# Designing a minibinder for Trichinella POP5

The binding site on Ribonuclease P/MRP protein subunit POP5, from Trichinella, poses a problem of mixed chemistry. Its mostly helical surface sets hydrophobic side chains among charged ones, and covering it displaces water from both. All structures and binding effects described here are computed estimates that have not been tested by experiment.

Target sequence: MVKAKYRYCVFQVILDPSVELPHSSVTSSTIYGAVTAAIKSVFGECGLGQCKHLLKVKVFEDELGIVVIRVLDAHLQTLITSTPFIRQISRIPAILKCLFIGGSIRACEKATLNYHRNNLIKDLPKASLSDSSIIMNTLKSFYMA

Starting minibinder, 63 residues: MSLKKRIINNLILFIKVLIKYFKSDEAQEEIKALIELLRSFPDNPEAKKFIKEYEEYLKENNQ

Co-folded model of the target and the binder:
Amino acid sequence: MVKAKYRYCVFQVILDPSVELPHSSVTSSTIYGAVTAAIKSVFGECGLGQCKHLLKVKVFEDELGIVVIRVLDAHLQTLITSTPFIRQISRIPAILKCLFIGGSIRACEKATLNYHRNNLIKDLPKASLSDSSIIMNTLKSFYMA
Amino acid sequence: MSLKKRIINNLILFIKVLIKYFKSDEAQEEIKALIELLRSFPDNPEAKKFIKEYEEYLKENNQ
């Protein structure tokens, strides 16, 4: 018996800051619609129909600007190839930037933390901050279980 | 955006991820340390706003 193999993709949701509409129109449902429309646009209705099986927005954290999308491993490339063509979500100009691809939700949570940690570790030595060594030690001392 | 502002924004997001997904005692100590560090940027309005929201969050959760 073969078990389904899922992949979980972490995307940063980047909205145009000049848009006056409330962000409440960006939801798991409208992100799913933008993703499926992009897949249809790139791979046609047949491609969407094959890929749509078990495709799901598992998590949307609007405060963090992060969405986690589950897809079958066999269709991962279809998702990743299509999402760069997204230009809007529910009429709000928007893009999805892929940050991480993993095998579990927990791996995605850890990867999100590491993304921001690594950006900080990269940038702190470039700044002449009196506290930069303390910040660096704090960031390096916390390690995920 | 400036390097300093980028650092502050990423620090805020790092803390938000910790609060949301990491509930251990070690994570709570890390959050406290990082909040104190964020206070060292008194002229940044985004940092001030986030710290105020965090303090209100603590009051609502009796922490």

Each mutant carries one substitution and is compared with the parent, the best design so far.

## The target-facing side of helix 1

What does L18Q, late in the binder's first helix, do?

Result: It is predicted to weaken binding greatly. Leu18 rests against the target's Leu113 and Phe142, whereas the mutant cannot be placed reliably. A polar amide probably suits these hydrophobic neighbours poorly.

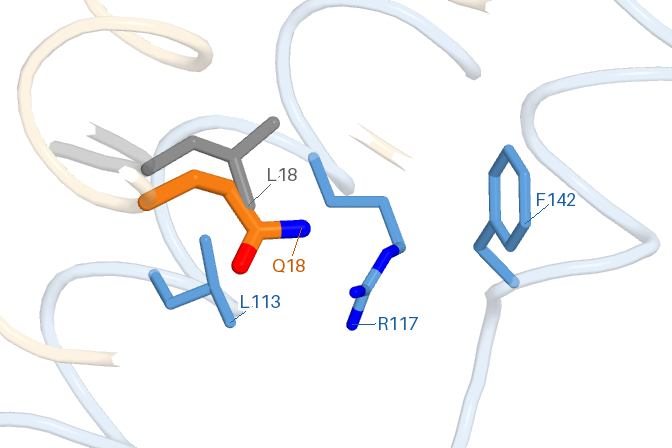
L18Q near target Leu113, Arg117 and Phe142, with the old side chain gray, the new one orange and target residues blue. The close-ups each come from a single predicted structure, whose polar contacts are dashed; the text counts only contacts that most of the models share.

How does I7R, near the start of this helix, fare?

Result: Predicted binding is much weaker. Ile7 touches the target's Asp123, Leu124 and Leu129. Arginine might in principle pair with the aspartate, but no dependable binding mode emerges, perhaps because its charge would lie against the leucines.

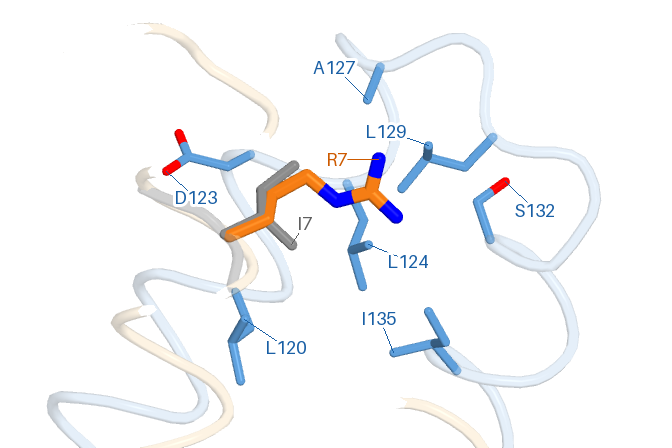
I7R, laid onto the parent's pose, near target Asp123, Leu124 and Leu129.

What happens with L11K, one turn further along?

Result: This substitution is predicted to weaken binding sharply. Leu11 meets the target's Leu120, and with lysine the binder's placement becomes uncertain. The cost of burying a charge is a plausible cause.

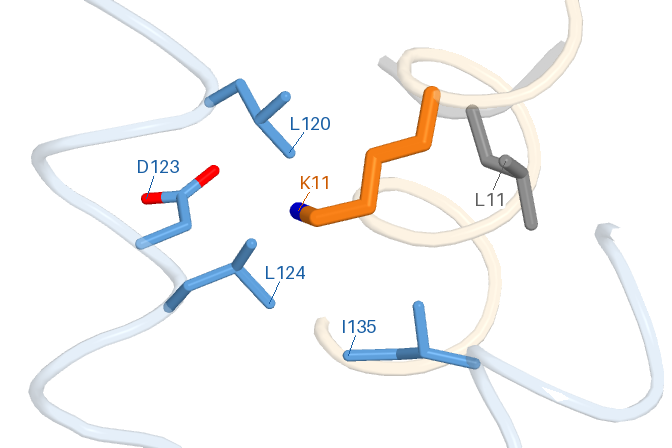
L11K near target Leu120, Asp123, Leu124 and Ile135.

And L11Q, which puts a neutral amide there?

Result: Modelled binding is again far weaker. No trustworthy arrangement replaces the parent's contact with target Leu120, suggesting that even an uncharged polar group is costly here.

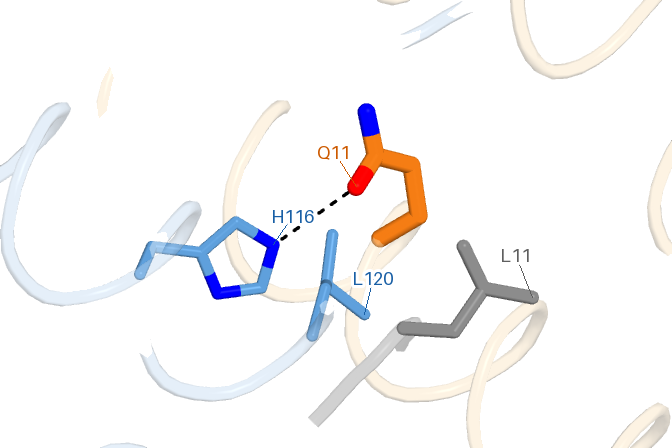
L11Q beside target His116 and Leu120.

What follows from V17E, which adds an acid to helix 1?

Result: A large loss of binding is predicted, so the starting design remains the parent. Val17 nestles among the target's Leu64, Thr112 and Leu113. The mutant has no convincing fit, possibly because its carboxylate would have to shed water there.

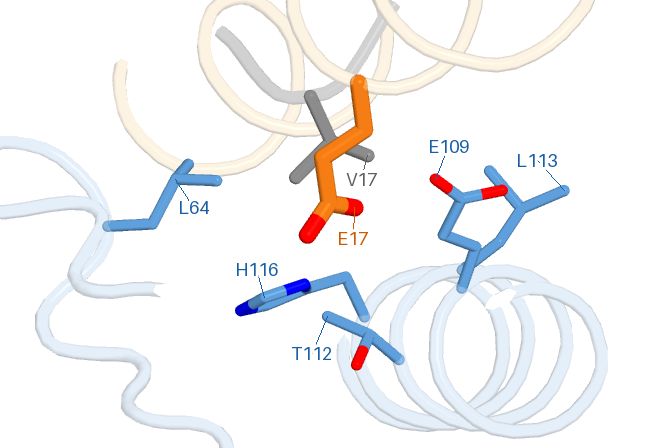
V17E among target Leu64, Glu109, Thr112 and Leu113.

## Where both helices meet the target

How does L37F, in the binder's second helix, affect binding?

Result: It is predicted to strengthen binding greatly, and this mutant becomes the parent. Leu37 touches the target's Asp131, Ile134 and Ile135, while Phe37 exchanges Ile134 for Leu124. Binder Leu34 shifts from target Thr138 to Ile135, and binder Ser40 loses its hydrogen bond to Asp131. The ring seems to fill the space between Leu124 and Ile135 well enough to outweigh that loss.

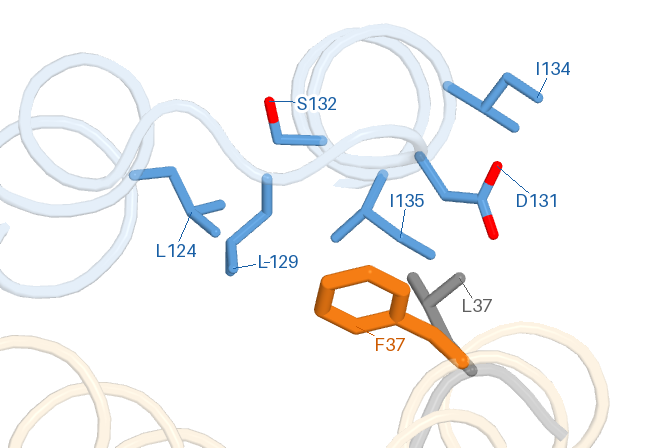
L37F among target Leu124, Asp131, Ile134 and Ile135.

Back on helix 1, what does V17R do?

Result: Binding is predicted to weaken considerably. Arg17 keeps the target's Leu113 and forms a salt bridge with Glu61, but gives up Leu64. Other contacts shift, and the bridge from binder Arg6 to target Asp123 disappears. Taken with V17E, this suggests that the position suits a compact nonpolar residue better than either charge.

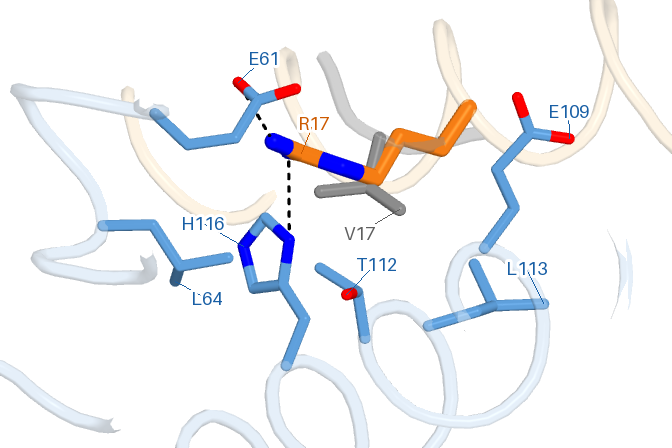
V17R near target Glu61, Leu64 and Leu113.

What comes of E30Q, which removes a charge from helix 2?

Result: Predicted binding is essentially unchanged, and the parent stays. Glu30 lies against the target's Thr138 and Phe142, and Gln30 retains only Phe142. With no salt bridge to lose, the charge appears dispensable.

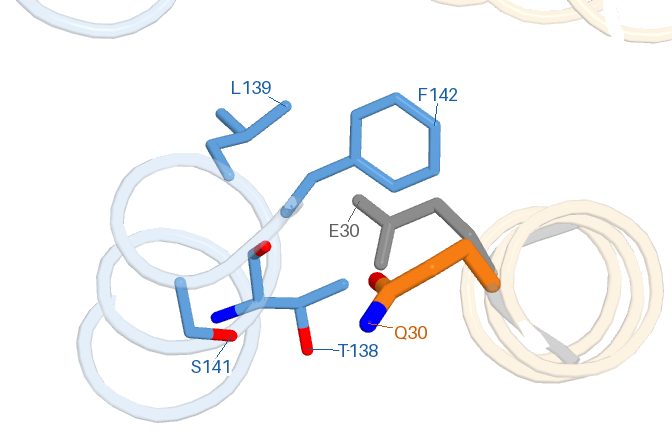
E30Q beside target Thr138 and Phe142.

What about A27L, a larger side chain early in helix 2?

Result: The modelled affinity holds level, and alanine is kept. Either residue touches the target's Phe142. Contacts appear elsewhere, including binder Phe14 with target Phe142 and a hydrogen bond from binder Asn10 to target Asn119, without evident benefit.

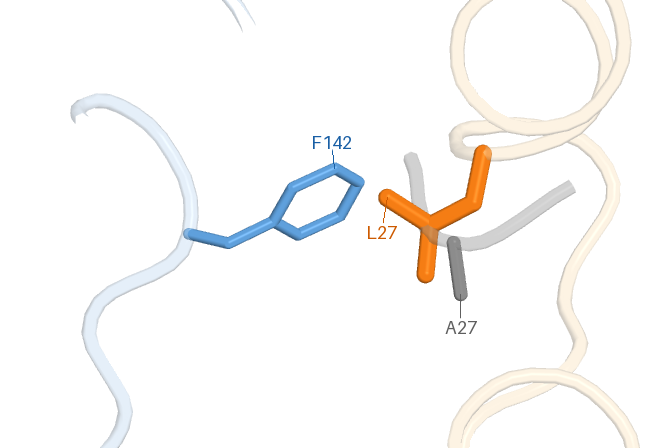
A27L next to target Phe142.

## The flanks of helix 1

How does the binder respond to N9L?

Result: This substitution is predicted to strengthen binding and joins L37F in the parent. Neither asparagine nor leucine here touches the target steadily, but neighbouring Asn10 gains packing and a hydrogen bond with target Asn119. Since A27L gains that bond too, the contacts do not fully explain the result. Leucine's greater preference for helices may steady this segment.

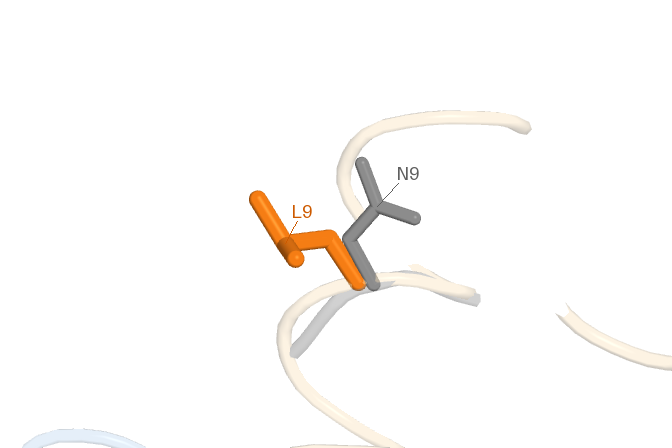
N9L, with no target residue close enough to be drawn.

What does N10H do next door?

Result: Much weaker binding is predicted. Asn10 hydrogen bonds to the target's His116 and Asn119. His10 reaches target Leu64 and Tyr115 but keeps only the His116 bond. Meanwhile binder Lys16 and Val17 lose Leu64, and binder Phe14 loses target Leu120, so the bulkier ring may disturb the surrounding fit.

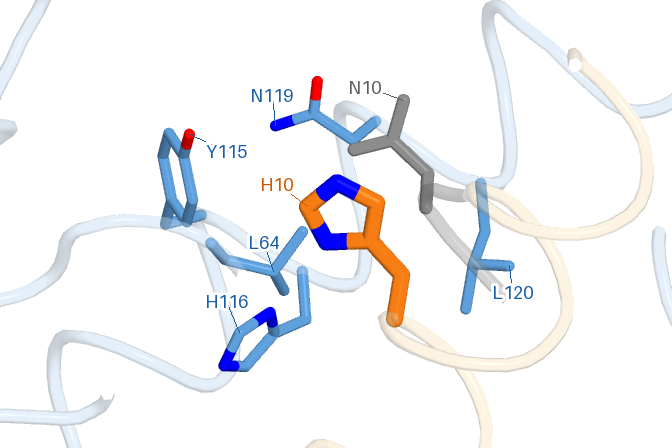
N10H among target Leu64, Tyr115, His116 and Asn119.

What is the effect of Y21L, at the end of helix 1?

Result: It is predicted to weaken binding. Leucine preserves the backbone hydrogen bond to the target's Arg106 and adds packing against Lys110 and Leu113, but cannot replace tyrosine's hydrogen bond to Glu61. That loss may be responsible, along with shifts that take binder Lys16 and Val17 off target Leu64.

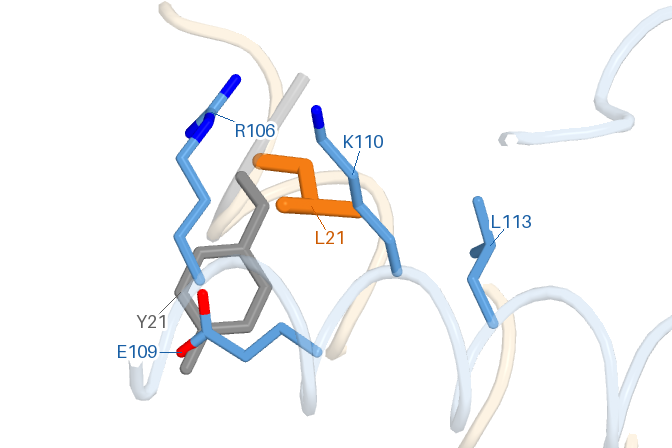
Y21L, with the parent laid onto the new pose, near target Arg106, Glu109, Lys110 and Leu113.

## The centre and rim of the interface

What does A33M, midway along helix 2, change?

Result: Little difference in binding is predicted, and the substitution is not kept. Ala33 only grazes the target's Ile135 and Thr138. Met33 settles against Thr138 while binder Phe37 loses target Asp131, which may be an even trade.

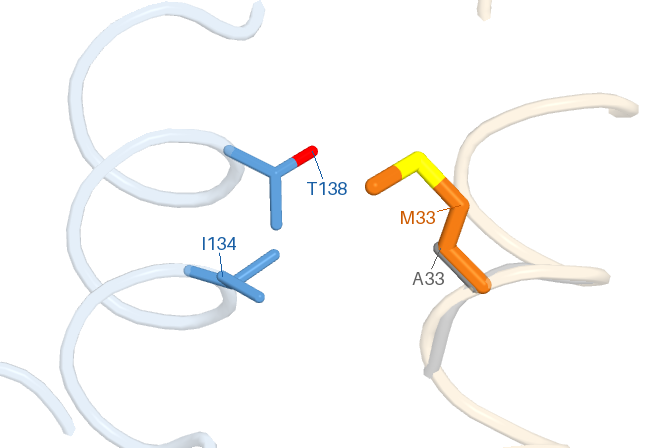
A33M near target Ile134 and Thr138.

How does F14Y, in the middle of helix 1, compare?

Result: Expected binding is about the same, so phenylalanine stays. Both rings contact the target's Leu113, His116, Arg117, Leu120 and Leu139. The hydroxyl seems to be accommodated without finding a partner.

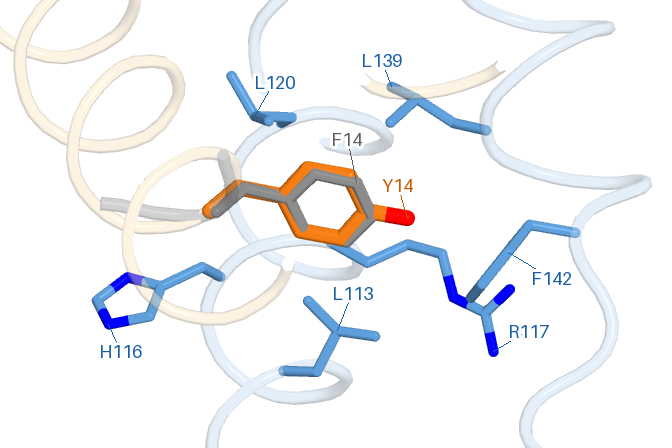
F14Y among target Leu113, His116, Arg117, Leu120 and Leu139.

What happens when L11A shortens a helix 1 side chain?

Result: Predicted binding hardly moves, and the parent keeps leucine. Alanine still touches the target's Leu120, although binder Phe14 loses that residue and binder Phe37 loses target Asp131. Set beside L11K and L11Q, this implies that nonpolar character matters more than size here.

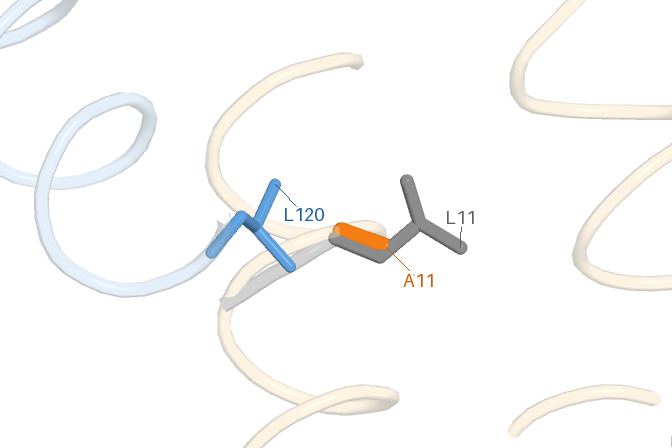
L11A beside target Leu120.

What does R6H do near the binder's amino terminus?

Result: The substitution is predicted to weaken binding and is not carried forward. Arg6 forms a salt bridge with the target's Asp123, whereas His6 makes no lasting contact, and binder Asn10 also lets go of target Asn119. Histidine probably lacks the reach and charge for that bridge.

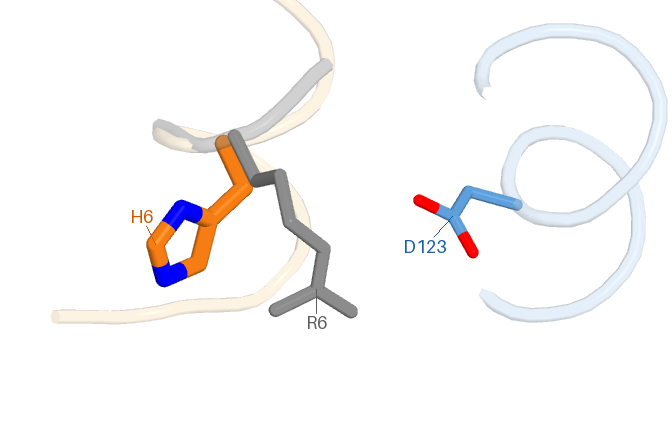
R6H near target Asp123.

## The interface as a whole

The best design carries N9L and L37F and is predicted to bind far more strongly than the start, with a confidently modelled interface.

Final sequence: MSLKKRIILNLILFIKVLIKYFKSDEAQEEIKALIEFLRSFPDNPEAKKFIKEYEEYLKENNQ

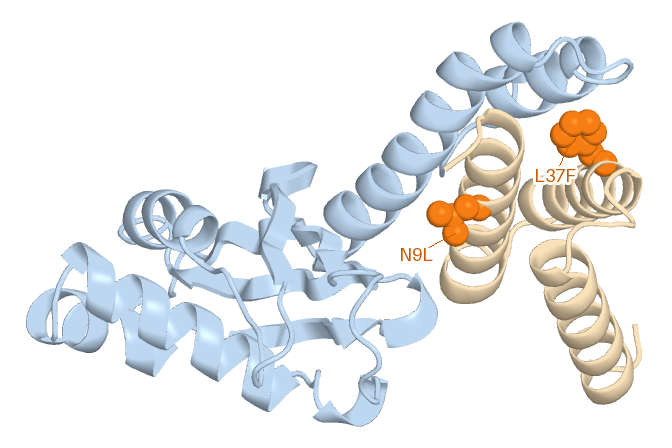
The final complex, with the target pale blue, the binder pale orange and the side chains from N9L and L37F as orange spheres.

What does this target want from a binder?

The predictions favor a nonpolar face built from binder Ile7, Leu11, Phe14, Val17 and Leu18, covering the target's Leu64, Leu113, Leu120, Leu124 and Phe142. Position 11 tolerates alanine and position 14 tyrosine. Phenylalanine is preferred at position 37, where it reaches target Leu124 and Ile135, and leucine at position 9, apparently for an indirect reason.

Around that face, they favor specific polar pairings: binder Arg6 with target Asp123, binder Asn10 with target His116 and Asn119, and binder Tyr21 with target Glu61. Extra bulk at position 27 or 33 brings no predicted gain, nor does neutralizing position 30. The main things to avoid are histidine at position 10 and charged or amide side chains on the nonpolar face at positions 7, 11, 17 and 18, even where a new salt bridge can form.